Scientist: The target is a cupin from Bacteroidota: MESYELNEPGFFPFLIRDGWQVAKLNYIAEQHINNIQKIEVHQQTDEVFVLLKGSAVLIIADLQNEKPLFKIKSMQPLSVYNIPKGTWHNIAMEEGSEVLIVEKSNTHLHDVDYFELAPKDITNLKGEFFKS

The starting binder is a nanobody: QVQLQESGGGLVQAGGSLRLSCAASGYTVSKYLNGWYRQAPGKEREFVAAIGPRGITYYADSVKGRFTISRDNAKNTVYLQMNSLKPEDTAVYYCAALGPGYNGLAYWGQGTQVTVSS

Predicted structure:
């Protein structure tokens, strides 16, 4: 039996096996809504998120002609969220938040594309996040 | 920008030791999670060891008790001391910067070959 106590900030893929991996994502300032600068997509894997502690928001984007249209989902503790392959996404986290992530092994080596958000996109994202 | 350069690989007999170094530039190693991963021929890249900003270390079961990760903050360098090497440890070893976060880039070095002869 293996156990891990993972308290370091950031993304840690700590368990990698043939065809799957588990990572822990603990709050790091780069994941705060005020610091989000891009979205990402995986073409070969779904990505499962579970909120373990604190508060976090899943960001989904429909990206057409370099124009993202955002939807956001405030995560509920212990609910399981699956981001299907081919879906642009990110996660906005509050300090103290902790998330478990499950996906195909070694996704971050060759199965990731990024889209840098323009200032207008960041304004629109924050508008969705903070609701009027 | 962020650059990682591994050194210290080579050919060694089983039971021997090697020390790998990862010189980092463009970020401060003590502020982020840093790690070592390895890839043997025909296999997926796998986790070996990591060290976090608070100095807490993590190891894959296959290397626990034999490998030690450490860092020198003044040199901005991460080390992997590998003792009691086995032929199964033969792989390309990659240094990785795993913070600056989820939507940040995992930065990887070019790798250094470790070959353990039986």
């Amino acid at each position: 039996m293996e156990s891990y106590e993972l308290n370091e900030p950031g993304f840690f893929p700590f368990l990698i096996r043939d065809g799957w991996q588990v990572a822990k994502l603990n709050y790091i300032a780069e994941q705060h809504i005020n610091n989000i600068q891009k979205i990402e997509v995986h073409q070969q894997t779904d990505e499962v998120f579970v909120l373990l502690k604190g508060s976090a928001v899943l960001i989904i984007a429909d990206l057409q002609n370099e124009k993202p249209l955002f939807k956001i989902k405030s995560m509920q503790p212990l609910s399981v969220y699956n981001i299907p392959k081919g879906t642009w996404h990110n996660i906005a986290m509050e300090e103290g938040s902790e998330v478990l992530i499950v996906e195909k092994s070694n996704t971050h080596l060759h199965d990731v594309d990024y889209f840098e958000l323009a200032p207008k996109d960041i304004t629109n994202l924050k508008g969705e996040f903070f609701k009027s | 920008q962020v650059q990682l350069q591994e050194s210290g690989g080579g050919l060694v007999q089983a039971g021997g030791s090697l020390r790998l170094s990862c010189a980092a530039s463009g970020y401060t190693v003590s502020k982020y999670l840093n790690g070592w991963y390895r890839q043997a021929p025909g296999k997926e890249r796998e986790f070996v060891a990591a060290i976090g900003p608070r100095g807490i270390t993590y190891y894959a079961d296959s290397v626990k008790g034999r490998f030690t990760i450490s860092r020198d903050n003044a040199k901005n360098t991460v080390y992997l001391q590998m003792n009691s090497l086995k032929p199964e440890d033969t792989a390309v070893y990659y240094c990785a910067a795993l913070g600056p976060g989820y939507n940040g880039l995992a930065y990887w070095g070019q790798g250094t070959q470790v070959t353990v002869s039986s």

Numbering each chain sequentially, where do they meet?

Colleague: The binder's framework and CDR2 cover a target loop and strand around E8, F12 and P13, while CDR3 reaches toward target Q31, E40 and Y114. All structures and binding changes here are predictions, not measurements.

Scientist: Call the best design so far the template. How would you classify the effect of Y58R/Y102I?

Colleague: Predicted binding is greatly decreased. In the template, CDR2's Y58 rests against target L6, E8 and F12, and CDR3's Y102 hydrogen-bonds to target E40, E47 and H89. The mutant cannot be placed reliably, and this pair alone cannot separate the substitutions.

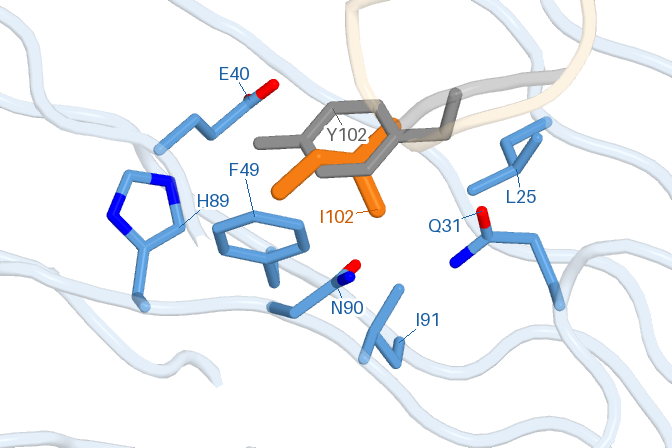
Y102I near target Q31, E40 and H89, with the old side chain gray, the new one orange and target residues blue. In every panel, a dashed line is a polar contact in that particular model; some don't hold up in repeat predictions, and the text doesn't count them.

Scientist: Would the G101P mutant bind less well than the template?

Colleague: No, it is predicted to bind better, and becomes the template. Glycine only grazes the target, whereas proline packs against target F11 and its backbone hydrogen-bonds to target Y114. Proline may also stiffen CDR3. The gain comes despite binder Y102 losing two hydrogen bonds.

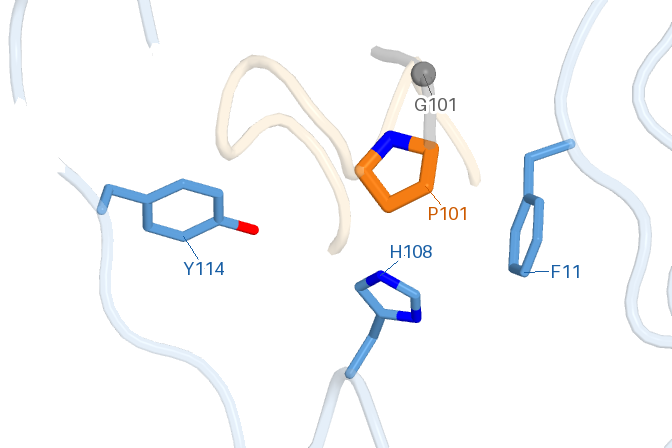
G101P near target F11 and Y114, with the old binder laid onto the new pose.

Scientist: What consequence does P100S/Y102A have?

Colleague: Modelled binding becomes stronger, and both substitutions carry forward. Serine gives up proline's contacts with target I28 and E30 but hydrogen-bonds to Q31. Alanine keeps only target E40 from tyrosine's broad contacts, so that ring appears dispensable. Binder G99 also gains a backbone bond with target F11. Neither substitution can take sole credit.

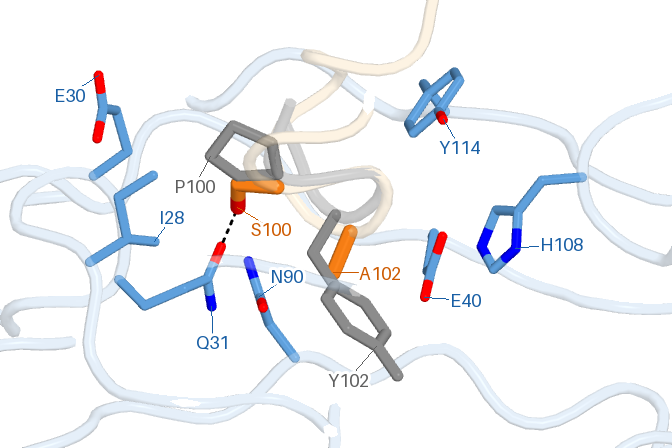
P100S/Y102A near target E30, Q31 and E40.

Scientist: Which direction does affinity move with Y58R alone?

Colleague: Sharply downward, in the prediction. Tyrosine's contacts with target L6, N7, E8 and F12 give way to arginine's packing and hydrogen bond with target E5. An aromatic ring probably suits this partly hydrophobic patch better than a flexible cation, despite the nearby acids.

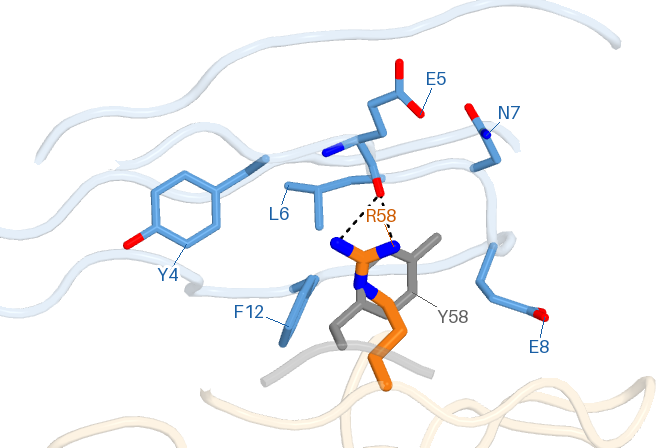
Y58R near target E5, L6, E8 and F12.

Scientist: Is G52K/G104K predicted to strengthen or weaken binding?

Colleague: To weaken it greatly. Both glycines make little contact. In CDR2, K52 forms a salt bridge with target E8, while CDR3's K104 only brushes target E30. The binder shifts and loses hydrogen bonds to target E30 and N106, suggesting that at least one lysine fits poorly.

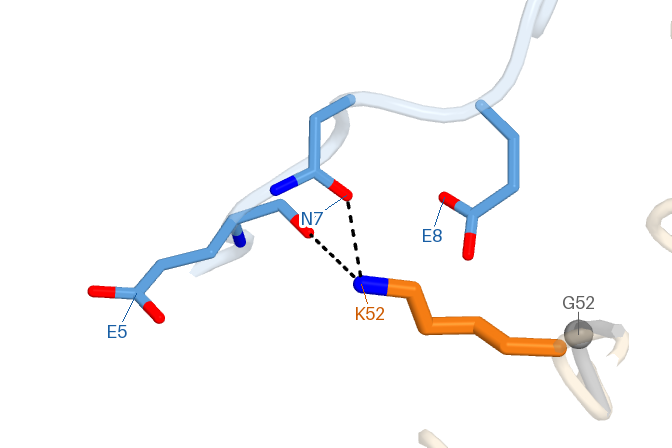
G52K near target E5, N7 and E8, with the old binder laid onto the new pose.

Scientist: If the binder carried L98A, would binding get stronger?

Colleague: No, it is expected to weaken greatly. This CDR3 leucine lies against target P13, whereas alanine scarcely reaches target F11. Shortening it probably removes hydrophobic support along the target strand.

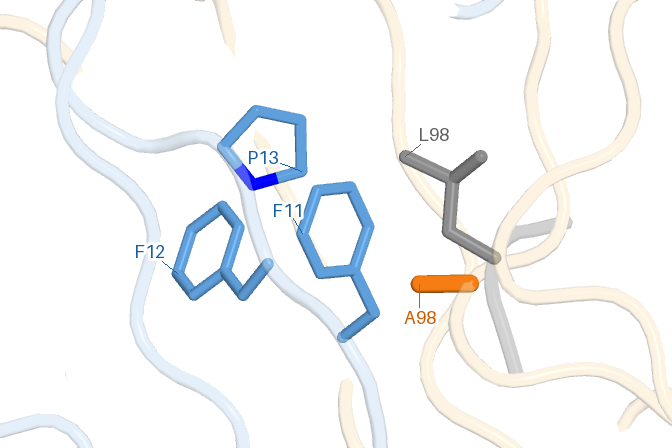
L98A near target F11, F12 and P13.

Scientist: Is binding increased, decreased or unchanged with Y32N?

Colleague: Decreased, by prediction. CDR1's tyrosine packs against target I28 and hydrogen-bonds to E30. Asparagine can also donate hydrogen bonds, but seems too short to maintain either contact.

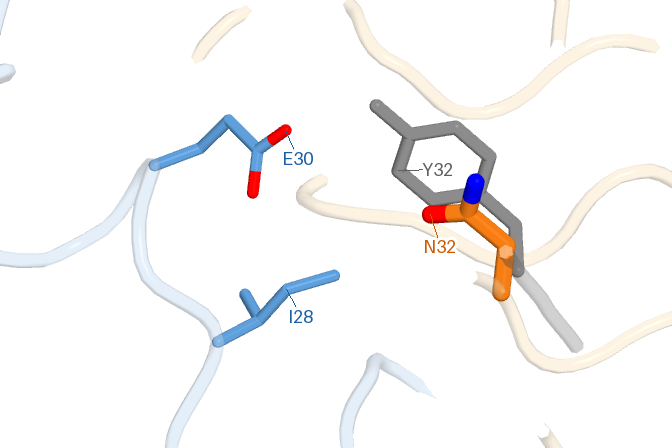
Y32N near target I28 and E30.

Scientist: Would G99K bind less well than the template?

Colleague: No, about as well in the model, so the template stays. The backbone bond to target F11 persists and lysine adds packing on target I28. Gains may be offset by losses, including binder Y32's bond to target E30.

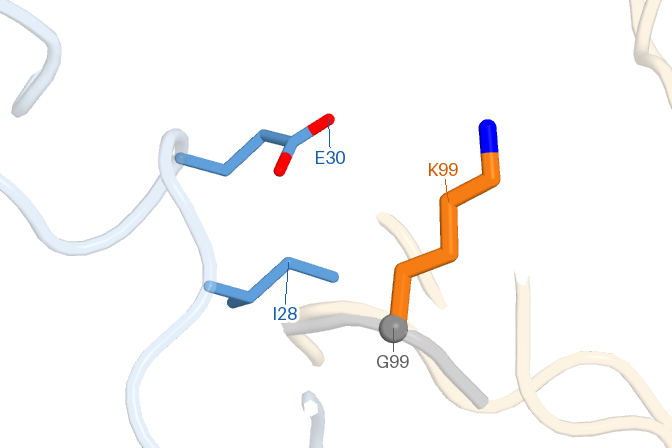
G99K near target I28 and E30.

Scientist: What does N103Q do to binding?

Colleague: Predicted binding is essentially unchanged, and asparagine stays. Both amides hydrogen-bond from CDR3 to the target backbone at E30, Q37 and K38. Glutamine loses the bond to target N35 but packs against E30, apparently an even exchange.

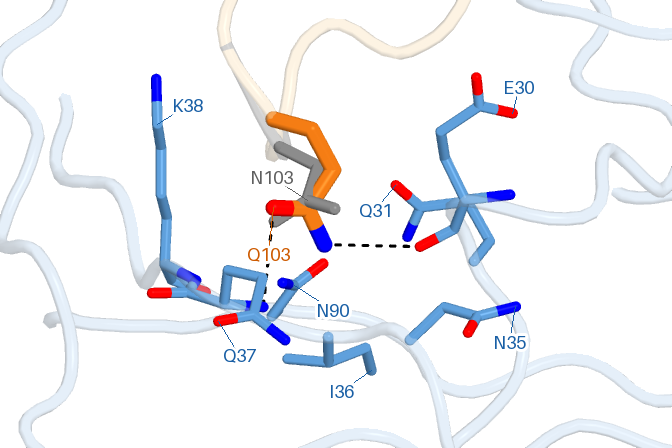
N103Q near target E30, N35, Q37 and K38.

Scientist: Which way does affinity move with L33E/R54K?

Colleague: Computed affinity falls steeply, with no dependable pose. In the template, CDR1's L33 touches target F12, and CDR2's R54 hydrogen-bonds to target N7 and E8. Placing a carboxylate against phenylalanine could be costly, but the substitutions are not separated.

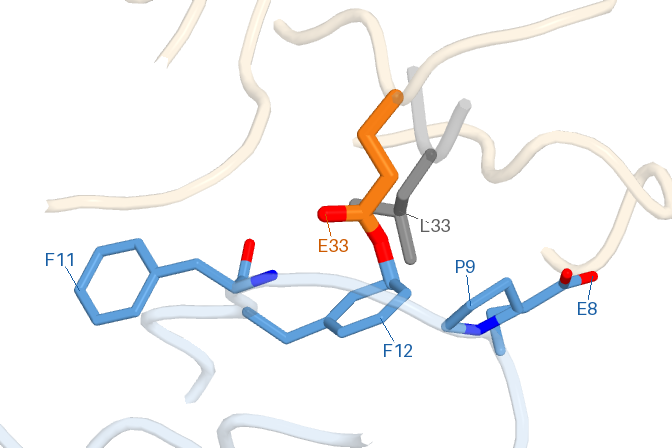
L33E near target E8, F11 and F12.

Scientist: Should G55S/I56Y strengthen or weaken binding?

Colleague: Neither; predicted binding stays about the same, as does the template. Both CDR2 positions keep their backbone bonds to target E8, which need no particular side chain. Tyrosine's added contact with target N7 brings no evident benefit.

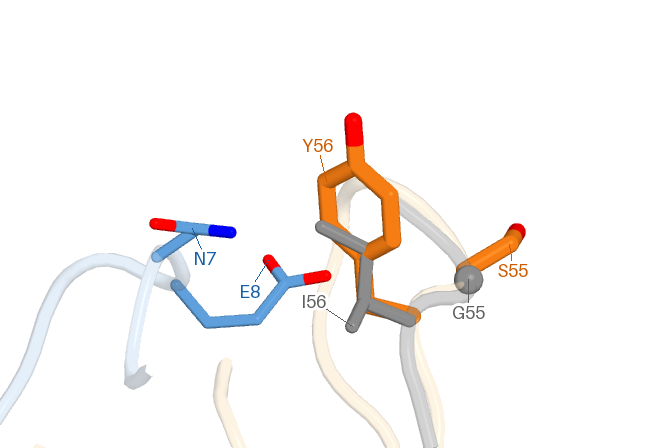
G55S/I56Y near target N7 and E8.

Scientist: If the binder carried G99F, would it bind more strongly?

Colleague: Yes, far more strongly in the prediction, and this becomes the template. The backbone bond to target F11 remains. Binder L98 gains packing and a backbone bond with that same residue, and binder Y58 bonds to target E8. However, G99K gains those hydrogen bonds too, and the new ring makes no clear target contact. It may help shape CDR3, but the contacts don't fully explain the gain.

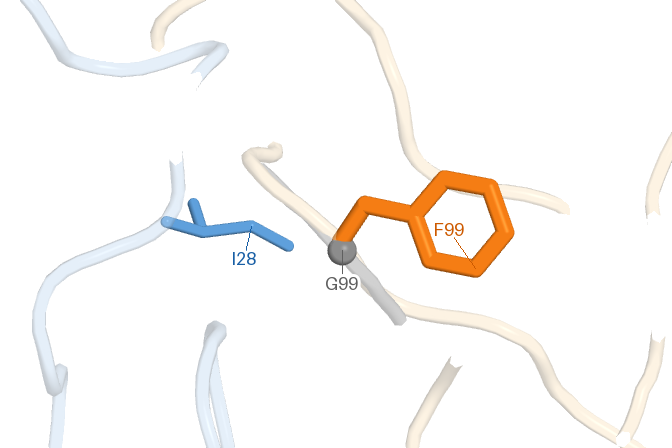
G99F near target I28.

Scientist: How would you classify N103F/G104Y?

Colleague: As greatly decreased predicted binding. Phenylalanine lacks the amide that bonds to the backbone of target E30 and Q37, though its own backbone bonds to target Y114. The tyrosine hardly engages the target, and binder L98 loses its packing. Either substitution could be responsible.

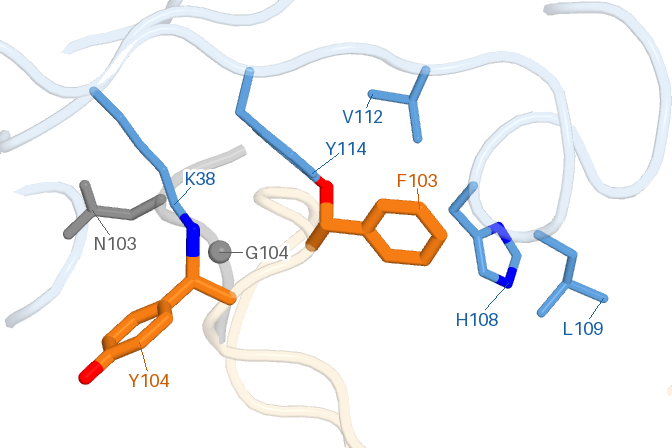
N103F/G104Y near target K38 and Y114, with the old binder laid onto the new pose.

Scientist: Would L33H/N103W bind less well than the template?

Colleague: Yes, it is expected to bind far less well. Histidine retains leucine's contacts with target E8 and F12, while tryptophan trades asparagine's hydrogen bonds for packing on target E30. The missing amide is a plausible cause, though histidine may contribute.

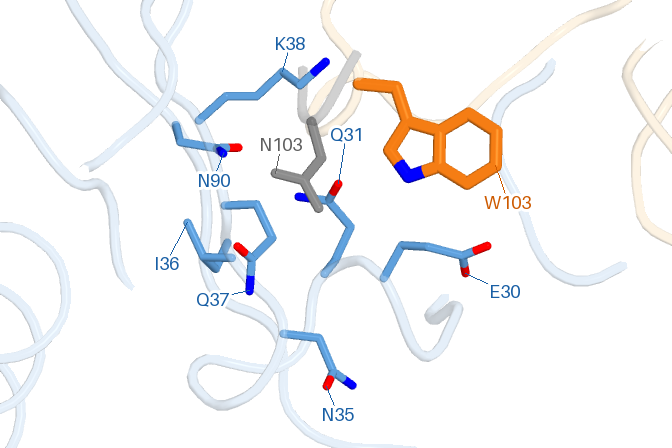
N103W near target E30 and Q37.

Scientist: What is the consequence of G104M?

Colleague: Modelled binding becomes much weaker. Methionine packs against target Y114, which glycine only skims, but binder L98 loses its packing and backbone bond with target F11. Glycine may permit a loop shape that larger residues disturb, consistent with the lysine and tyrosine mutants.

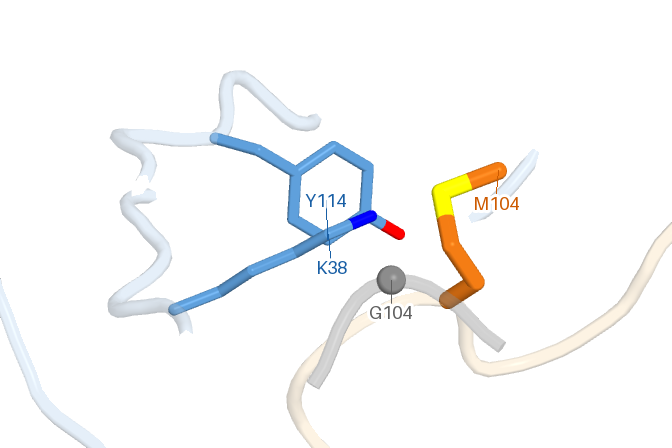
G104M near target K38 and Y114.

Scientist: Where does affinity go with A50S/S100T?

Colleague: Far downward, as computed. In CDR2, serine still touches target F12, but puts a hydroxyl at a nonpolar contact. In CDR3, threonine loses serine's contact with target Q31, perhaps because it is branched. Their shares of the loss are unknown.

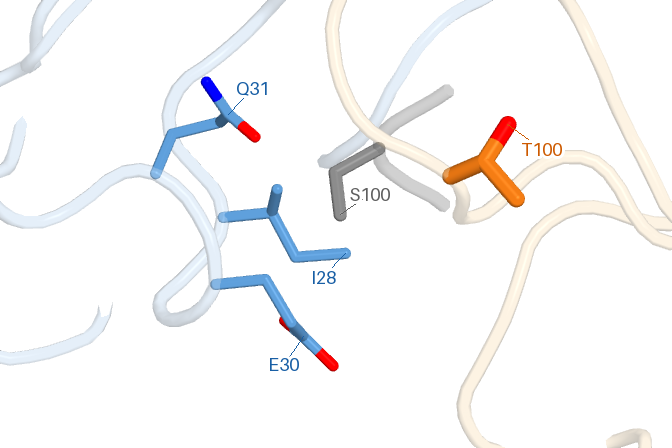
S100T near target I28, E30 and Q31.

Scientist: Is G52H predicted to strengthen or weaken binding?

Colleague: To weaken it greatly, leaving no trustworthy pose to inspect. Glycine sits just beside target E8. Together with the earlier lysine mutant, this suggests little room for a large side chain.

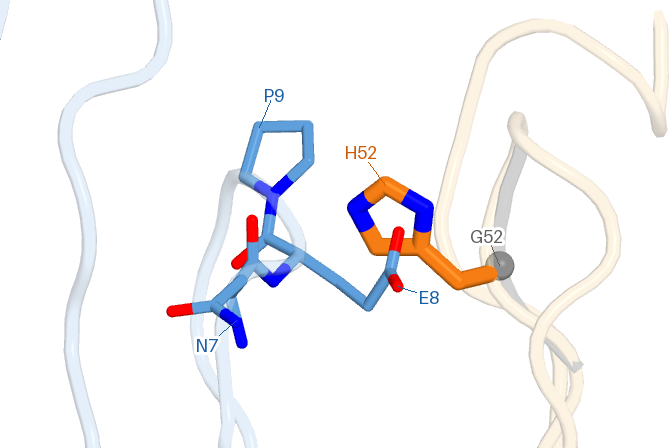
G52H near target N7, E8 and P9, with the mutant laid onto the earlier design's pose.

Scientist: With L98I, would binding get stronger?

Colleague: No, predicted binding stays about the same, and leucine is retained. Isoleucine loses the backbone bond to target F11 but still packs against F11 and P13. Set beside L98A, this suggests hydrophobic bulk matters most here.

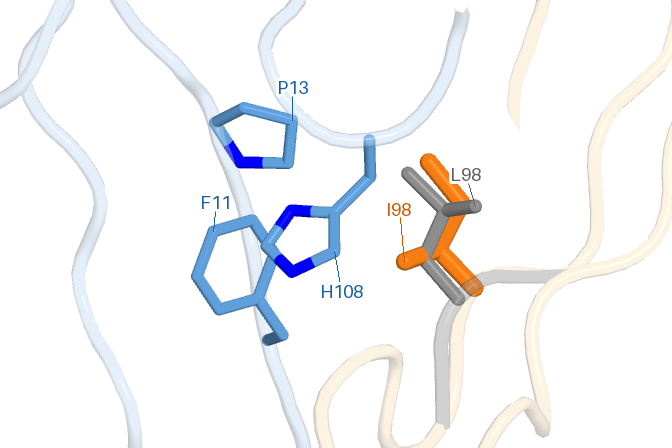
L98I near target F11 and P13.

Scientist: Which design is best overall?

Colleague: The one carrying G99F/P100S/G101P/Y102A, predicted to bind far better than the start: QVQLQESGGGLVQAGGSLRLSCAASGYTVSKYLNGWYRQAPGKEREFVAAIGPRGITYYADSVKGRFTISRDNAKNTVYLQMNSLKPEDTAVYYCAALFSPANGLAYWGQGTQVTVSS

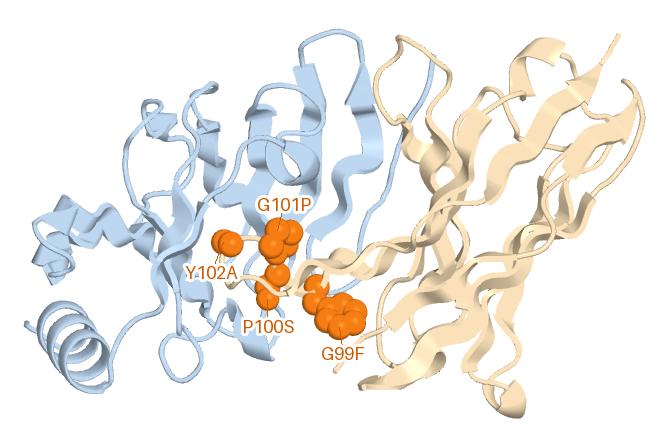
The final complex, with the target pale blue, the binder pale orange and side chains that differ from the start as orange spheres.

Scientist: What does this target want from a binder?

Colleague: The predictions favor nonpolar cover for target F11, F12 and P13, supplied by binder L33, Y37, F47, A50, Y58, P101 and leucine or isoleucine at 98. They also favor binder Y32 reaching target I28 and E30. In CDR3, they prefer phenylalanine at 99, serine at 100 paired with alanine at 102, and an amide at 103 to bond with the target backbone.

They argue against large residues at binder glycines 52 and 104, arginine at 58, and shorter side chains at 32 or 98. Polar residues at 33 or 50, threonine at 100 and aromatics at 103 also look unfavorable, though only paired substitutions support that. A new contact seems worth little if it disturbs the binder's fit along the target strand.